# Mutating a minibinder against a Pseudomonas DUF7683 domain-containing protein

The target is a DUF7683 domain-containing protein from Pseudomonas.

Target sequence: MKHYITGYNIGEDAQVFKVRLPLQLAELREIMQWPDDSYCVYDNELDDNQARKIGKLSGIELPDKLDFFLTTESD

Starting binder: QSIYELFLKFQSFEMRKLKSRVPKAVLNGKYSEDFIDEIGEEVKEVFKKNAKFPSDSKTKELLKNITKEEAKKAVKEMIKELKKLQ

Predicted complex (target, then binder):
């Protein structure tokens, strides 16, 4: 599985940001507070605190004024 | 293709935001018949708004004619699946 942070301008269908995360599922589960790993395959919008934690742990600078999602792609 | 399968696959920004509210509601135990009613109405409206985009005539017809109850059924099915994981 590959995990990404994806970003959209508010109200736009066009994705404008996508970066692969170096985080493992266990780290993401802790940040998202999922009761089960399978939650990762659903649509997960990030609140500001979750996005900040992901950015800090990943060493990724997140653009301002985007809506962020945690996106998981399976093979 | 069922409404639920379309609901899961639909990737417009509006739909992704709506769908993302469902896992949060299940995690927090903050879903009700009013929540399902609200989300179902919004899901129905997003599908109808986008009915022109699929190339398949069967899918166009399905999205154009979707009822609130069909949309609510898809939301309830997602809740049911997520609750199995708790």
């Amino acid at each position: 599985m590959k995990h990404y942070i994806t970003g959209y301008n508010i109200g736009e269908d066009a994705q404008v940001f996508k970066v692969r995360l170096p985080l493992q599922l266990a780290e993401l589960r802790e940040i998202m507070q999922w009761p089960d790993d399978s939650y990762c395959v659903y649509d997960n919008e990030l609140d500001d605190n979750q996005a900040r934690k992901i950015g800090k742990l990943s060493g990724i600078e997140l653009p301002d004024k985007l809506d962020f999602f945690l996106t998981t792609e399976s093979d | 293709q069922s409404i639920y399968e379309l609901f899961l696959k639909f990737q417009s920004f509006e739909m992704r935001k709506l769908k993302s509210r469902v896992p949060k509601a299940v995690l927090n135990g903050k879903y009700s018949e009013d929540f399902i009613d609200e989300i179902g109405e919004e899901v129905k409206e997003v599908f109808k708004k986008n009915a022109k985009f699929p190339s398949d005539s069967k899918t166009k017809e399905l999205l154009k004619n979707i009822t609130k109850e069909e949309a609510k059924k898809a939301v309830k099915e997602m809740i049911k699946e997520l609750k199995k994981l708790q």

All structures and binding effects described here are computed predictions, not experimental measurements.

## F13->G + K19->R + L27->M

All three positions lie in the binder's second helix. F13 rests against target Y8, G11, E12, D13, D67 and F69, K19 forms a salt bridge with target D43, and L27 touches target P35 and Y39. The mutant is predicted to be a better binder than the starting sequence, and it becomes the working design.

G13 gives up the ring's contacts but gains a backbone-to-backbone hydrogen bond with target D13, which binder S12 and E14 now also reach. R19 keeps the salt bridge, and M27 extends to target W34. Closer backbone approach and a longer hydrophobic reach may both help, although their contributions cannot be separated.

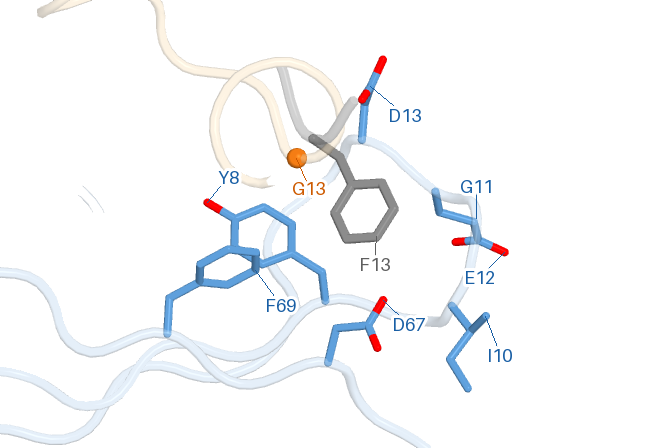
F13->G near target Y8, D13, D67 and F69, with the old side chain in gray, the new residue in orange and target residues in blue. Here and below, any dashes link polar atoms that lie close in one sampled model; only those that persist from model to model count as bonds in the text.

## R16->L + R19->K + K24->H

Binder R16 hydrogen-bonds to target Y8, lies against F69 and forms a salt bridge with D43. Binder R19 also pairs with D43, while K24 grazes target E45. With these mutations, the binder is expected to hold the target far less avidly, and they are discarded.

No reliable bound structure emerges. Leucine can supply neither the charge nor the hydrogen bond of R16, making it a plausible cause.

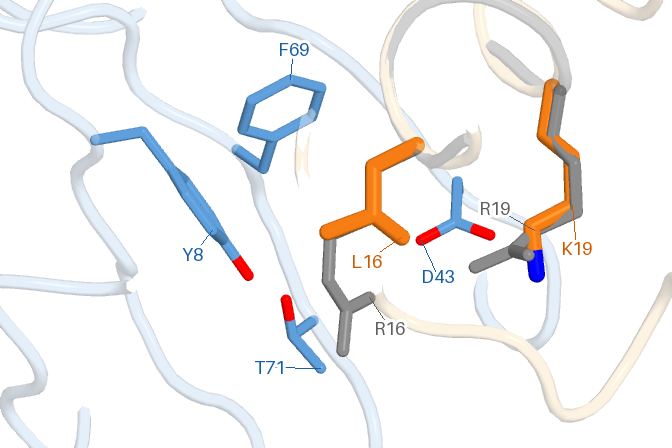
R16->L + R19->K, overlaid on the working design's pose beside target Y8, D43 and F69.

## G13->A + E14->K + R16->Y

Binder G13 and E14 both make backbone hydrogen bonds with target D13, and R16 spans target Y8, D43 and F69. In silico, this combination should lower affinity sharply, so the working design stands.

Y16 touches the same three residues but loses the salt bridge and hydrogen bond. A13 loses the backbone-to-backbone bond, and K14 scarcely reaches D13. Filling the space seems a poor substitute for these polar interactions, though no single mutation can be blamed.

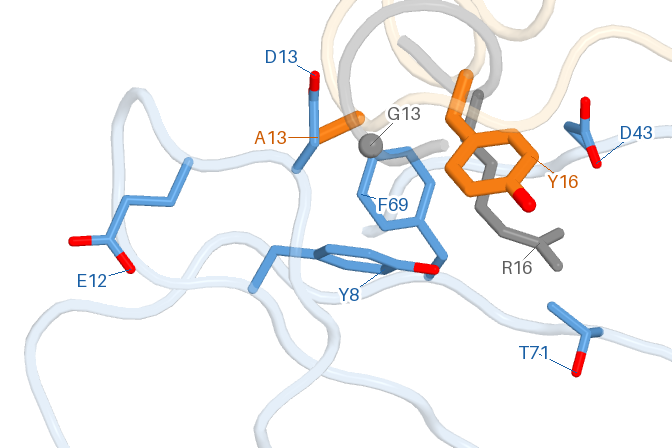
R16->Y + G13->A near target Y8, D13, D43 and F69.

## S12->A + E14->Y + L85->S

Binder S12, in the loop before the second helix, adjoins target D13, as does E14. L85, in the fifth helix, covers target D36, S38 and Y39. The variant is modelled as a much worse binder than the working design and is set aside.

Its position on the target is uncertain. A bulky tyrosine might crowd D13, and serine offers less surface than leucine, but either explanation is conjecture.

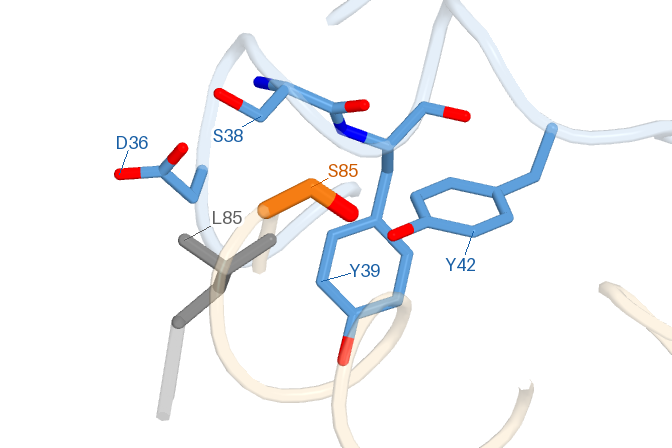
L85->S, overlaid on the working design's pose beside target D36, S38, Y39 and Y42.

## S12->H

This mutation changes only the binder's small loop serine, which touches target D13. With S12->H, the predicted complex may well be weaker, so serine stays.

H12 keeps the contact and adds a hydrogen bond to D13, so the contacts do not explain the decline. An extra hydrogen bond does not guarantee an improvement.

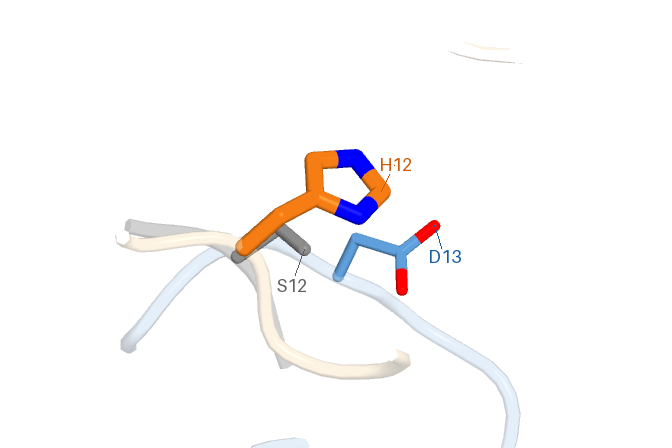
S12->H beside target D13.

## L8->I + S20->D + L82->D

L8, in the binder's first helix, brushes target D43. Binder S20 sits against target D43, N44 and E45, while L82, in the fifth helix, meets target Y39 and Y42. Computed affinity falls steeply, and none of these mutations is kept.

The mutant has no well-defined binding mode. D20 would put a negative charge between two acidic residues, and D82 would replace a hydrophobic contact with a charged group. Either could be costly.

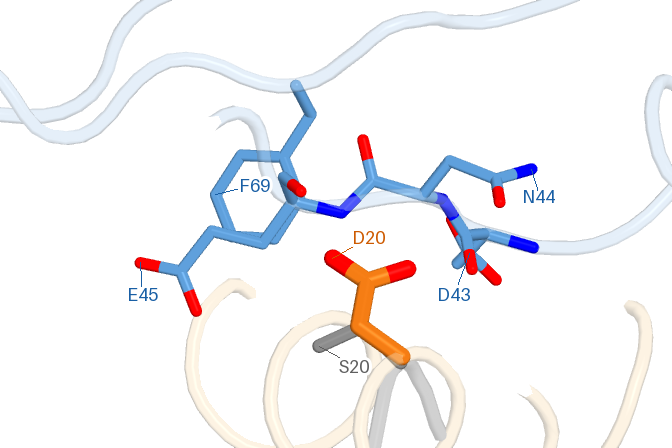
S20->D, overlaid on the working design's pose beside target D43, N44, E45 and F69.

## R16->N + S20->N + L82->W

Binder R16 pairs with target D43, S20 fits alongside D43 to E45, and L82 leans on target Y39 and Y42. This variant is predicted to be a far poorer binder, leaving the working design unchanged.

The model cannot place it with confidence. Asparagine is too short and uncharged to mimic R16, while N20 and W82 add bulk at existing contacts. All three replacements of R16 accompany large losses, which suggests that the arginine matters, although each comes with other mutations.

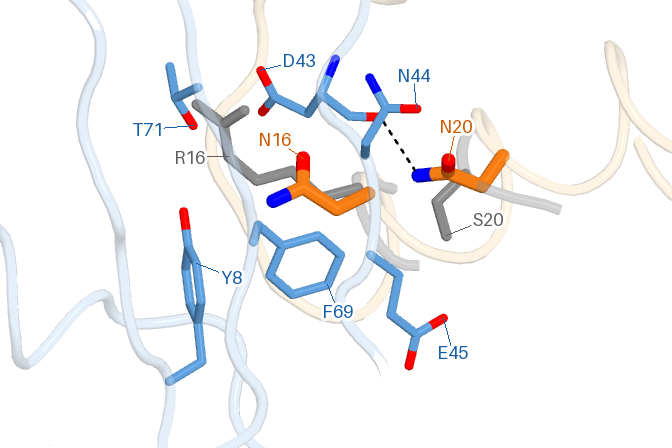
R16->N + S20->N near target Y8, D43, N44, E45 and F69.

## L8->Y + K24->P

Both binder residues are peripheral, with L8 just reaching target D43 and K24 just reaching E45. With this pair, modelled binding is much weaker, and the mutant is dropped.

No dependable pose is found. Proline lacks the amide hydrogen needed within a helix and may distort the one carrying most of the interface. The larger Y8 on the binder could also interfere.

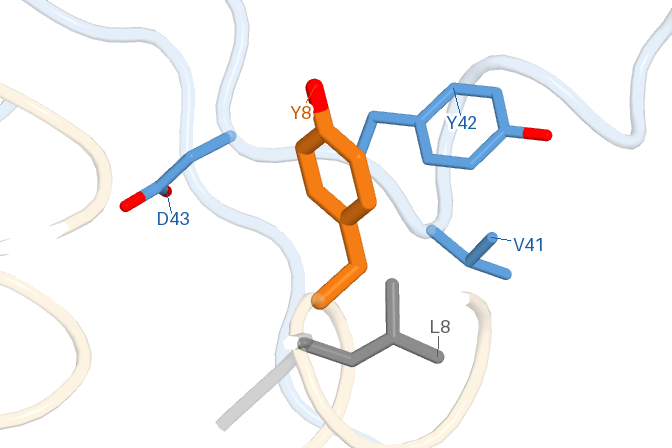
L8->Y near target V41, Y42 and D43.

## E81->L

E81, in the binder's fifth helix, makes only glancing contact with target Y42. In silico, E81->L should lower affinity, so glutamate remains.

L81 makes no consistent contact with the target, and its hydrophobic surface apparently finds no partner. The small change in contacts leaves the decline largely unexplained.

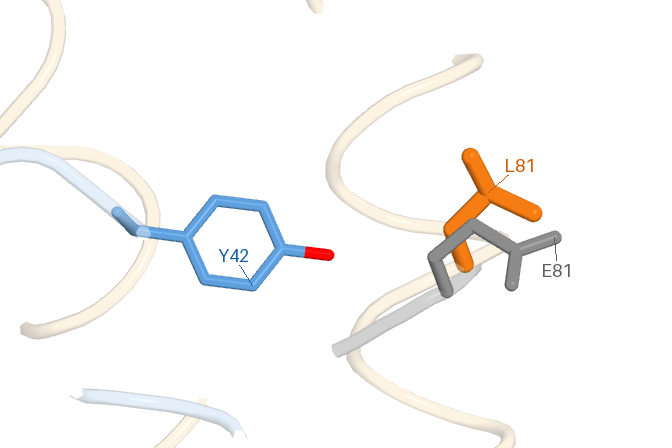
E81->L near target Y42.

## M78->L

Binder M78, a turn earlier in the same helix, rests on target Y42. The variant is predicted to be about as good a binder as the working design, which keeps its methionine.

L78 preserves the contact, suggesting that either medium-sized hydrophobic side chain can cover this part of the ring.

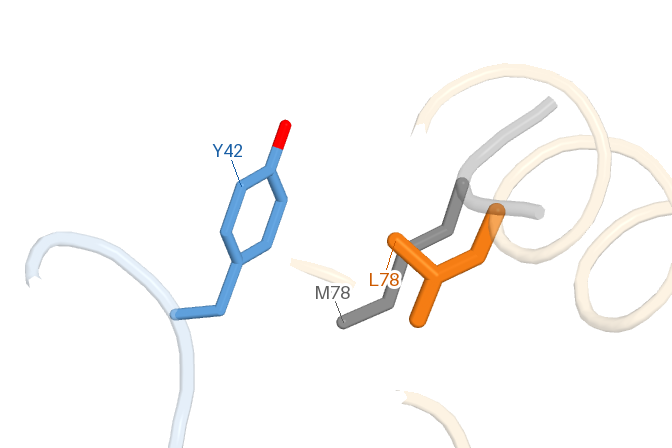
M78->L beside target Y42.

## L82->I + L85->Q

Binder L82 touches target Y39 and Y42 and makes a backbone hydrogen bond to Y39. Binder L85 lies over target D36, S38 and Y39. With both changed, the binder is expected to bind much as before, and the pair is not adopted.

I82 still touches both tyrosines but loses the hydrogen bond. Q85 trades the leucine's contacts for a hydrogen bond to Y42, and binder Q86 gains one to Y39. These gains may offset the losses.

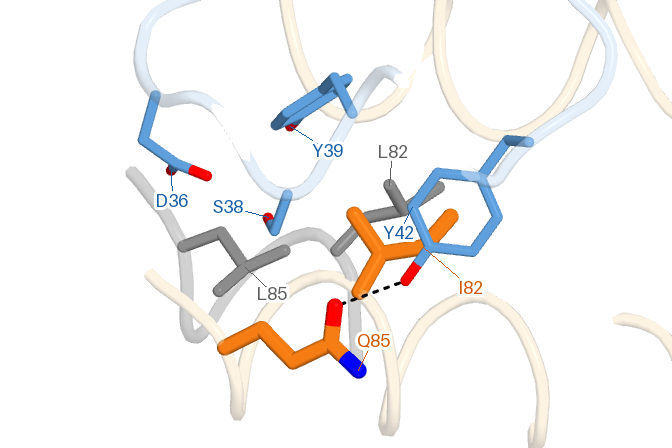
L85->Q + L82->I near target D36, S38, Y39 and Y42.

## K24->F + M27->Q

Binder K24 skims target E45, while M27 nestles against target W34, P35 and Y39. The calculation points to far lower affinity, and both original residues stay.

The complex has no trustworthy predicted arrangement. Glutamine is about as long as methionine, but its polar amide probably suits these rings poorly. Losing a positive charge near E45 may also contribute.

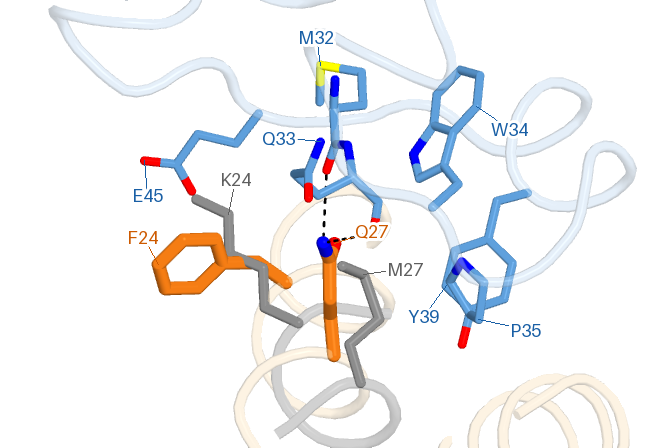
M27->Q + K24->F near target W34, P35, Y39 and E45.

## M27->A

Here binder M27, with its contacts to target W34, P35 and Y39, changes alone. The variant is modelled as a much worse binder and is not carried forward.

A27 reaches only P35, leaving both aromatic residues behind. This single mutation gives good reason to infer that the site needs a long hydrophobic side chain.

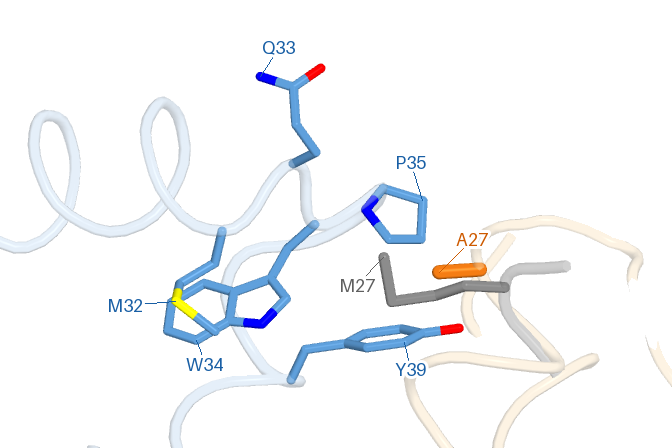
M27->A near target W34, P35 and Y39.

## E14->S

Binder E14 makes a backbone hydrogen bond to target D13, with the two negative side chains close together. With E14->S, the binder is predicted to hold the target more avidly, and this mutant becomes the working design.

S14 keeps the backbone bond and adds a side-chain hydrogen bond to D13. The gain probably comes from exchanging a repelling charge for a small hydrogen-bond donor. The earlier K14 and Y14 also remove the charge, but both are larger and come with other mutations.

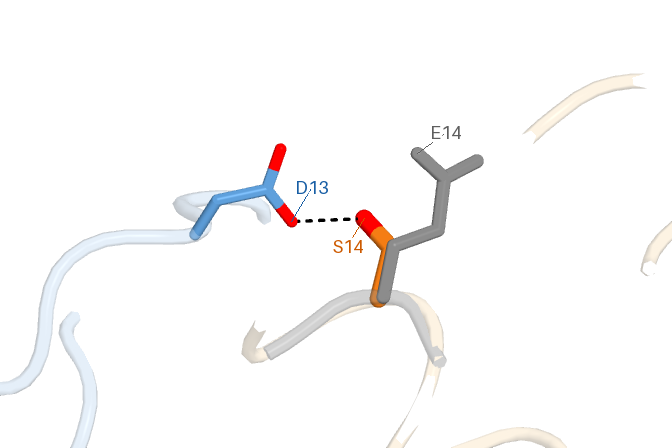
E14->S beside target D13.

## L85->N

Binder L85 covers target D36, S38 and Y39 near the end of the fifth helix. In silico, L85->N should leave affinity about the same, and leucine is retained.

N85 still touches D36 and hydrogen-bonds to S38, while binder L82 loses its backbone bond to Y39. As with glutamine, this position seems to accept a polar residue that finds a partner.

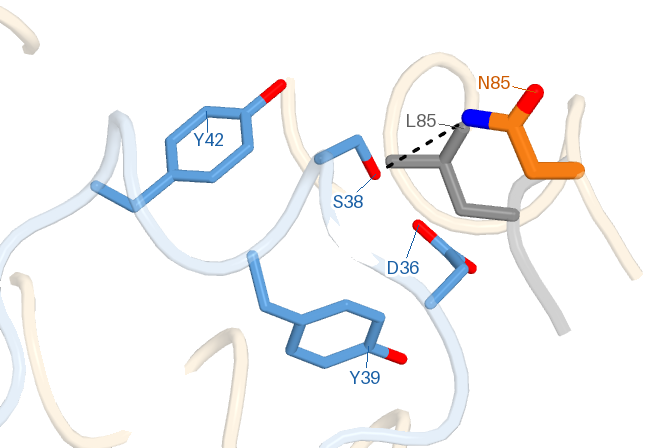
L85->N near target D36, S38, Y39 and Y42.

## P23->L + N28->K

Both positions belong to the binder's second helix, where P23 touches target Y39 and N28 has no persistent target contact. The variant is predicted to be a better binder and becomes the working design.

L23 reaches target Y39, Y42 and N44, and binder S20 and K24 now hydrogen-bond to the backbone of target E45. K28 stays clear of the target. Leucine is the likelier contributor, since it covers more surface and suits a helix better than proline, but it is not tested alone.

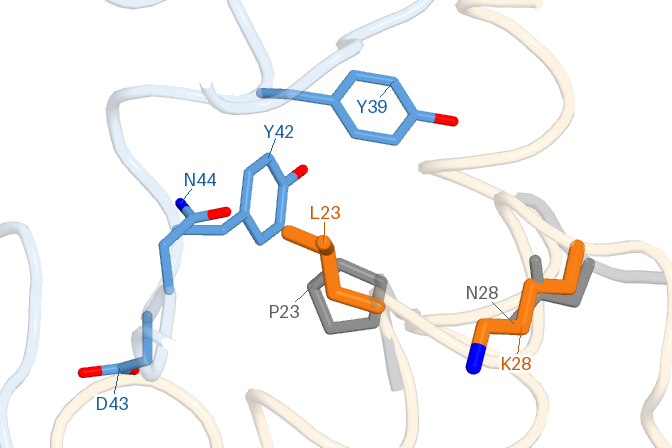
P23->L + N28->K, shown with target Y39, Y42, D43 and N44.

## K44->E + L62->M

Binder K44 and L62 lie in the third and fourth helices, and neither has a lasting target contact. With these mutations, modelled binding is essentially as before, so the working design stands.

Neither new residue engages the target, which probably explains why even a charge reversal matters little.

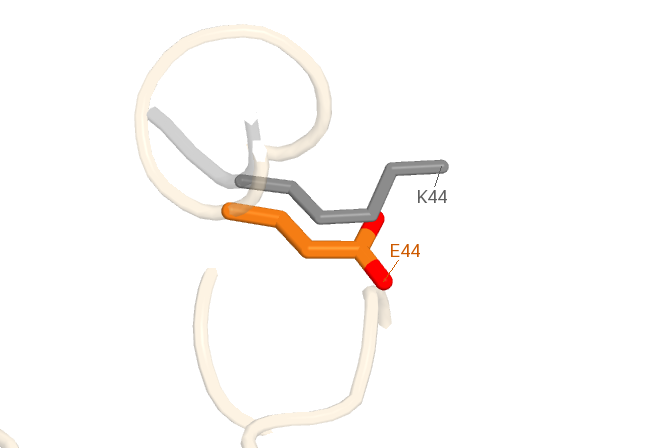
K44->E on the binder, with no target residue close enough to draw.

## L82->I

Binder L82 lies against target Y39 and Y42, with its backbone hydrogen-bonded to Y39. On its own, L82->I lowers the computed affinity, and leucine stays.

I82 touches both rings but again loses the hydrogen bond. Binder G13 also loses a bond to target D13, and L23 and L85 lose contact with target N44 and D36, respectively. Isoleucine branches closer to the backbone and may shift the fit. Its earlier neutral result could reflect compensation by Q85 or the different background, which still had E14 and P23.

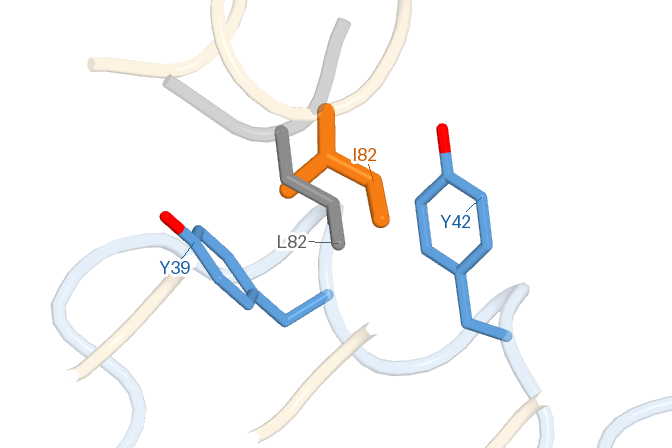
L82->I beside target Y39 and Y42.

## The resulting design

The best design carries F13->G + E14->S + K19->R + P23->L + L27->M + N28->K. It has a confidently modelled interface and is predicted to bind far better than the starting sequence.

Final binder: QSIYELFLKFQSGSMRKLRSRVLKAVMKGKYSEDFIDEIGEEVKEVFKKNAKFPSDSKTKELLKNITKEEAKKAVKEMIKELKKLQ

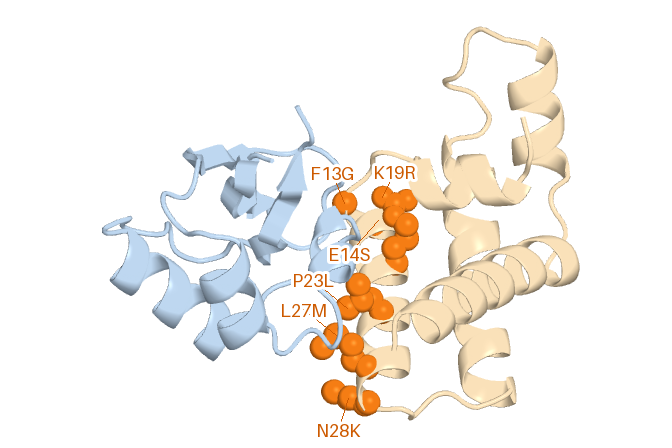
The final complex, with the target in pale blue, the binder in pale orange and side chains that differ from the start as orange spheres.

## What this target wants from a binder

The predictions favor small residues at binder positions 12 to 14, with glycine's backbone close to target D13 and serine donating a hydrogen bond to it. Further along, they favor positive side chains facing the target's acids: binder R16 and R19 at D43, and K17 at E45 and D67. R16 appears especially valuable because it also engages target Y8 and F69. Binder S20 and K24 add hydrogen bonds to the backbone of target E45.

Against target W34, Y39 and Y42, the predictions favor substantial hydrophobic side chains, namely binder L23, M27 and L82, with methionine or leucine at 78. Position 85 is more permissive and can take a polar amide.

The clearest things to avoid are a negative charge at binder position 14, histidine at 12, leucine at 81, a shortened side chain at 27 and isoleucine alone at 82. Combined mutations also caution against replacing R16, placing acids at 20 or 82, or introducing proline at 24.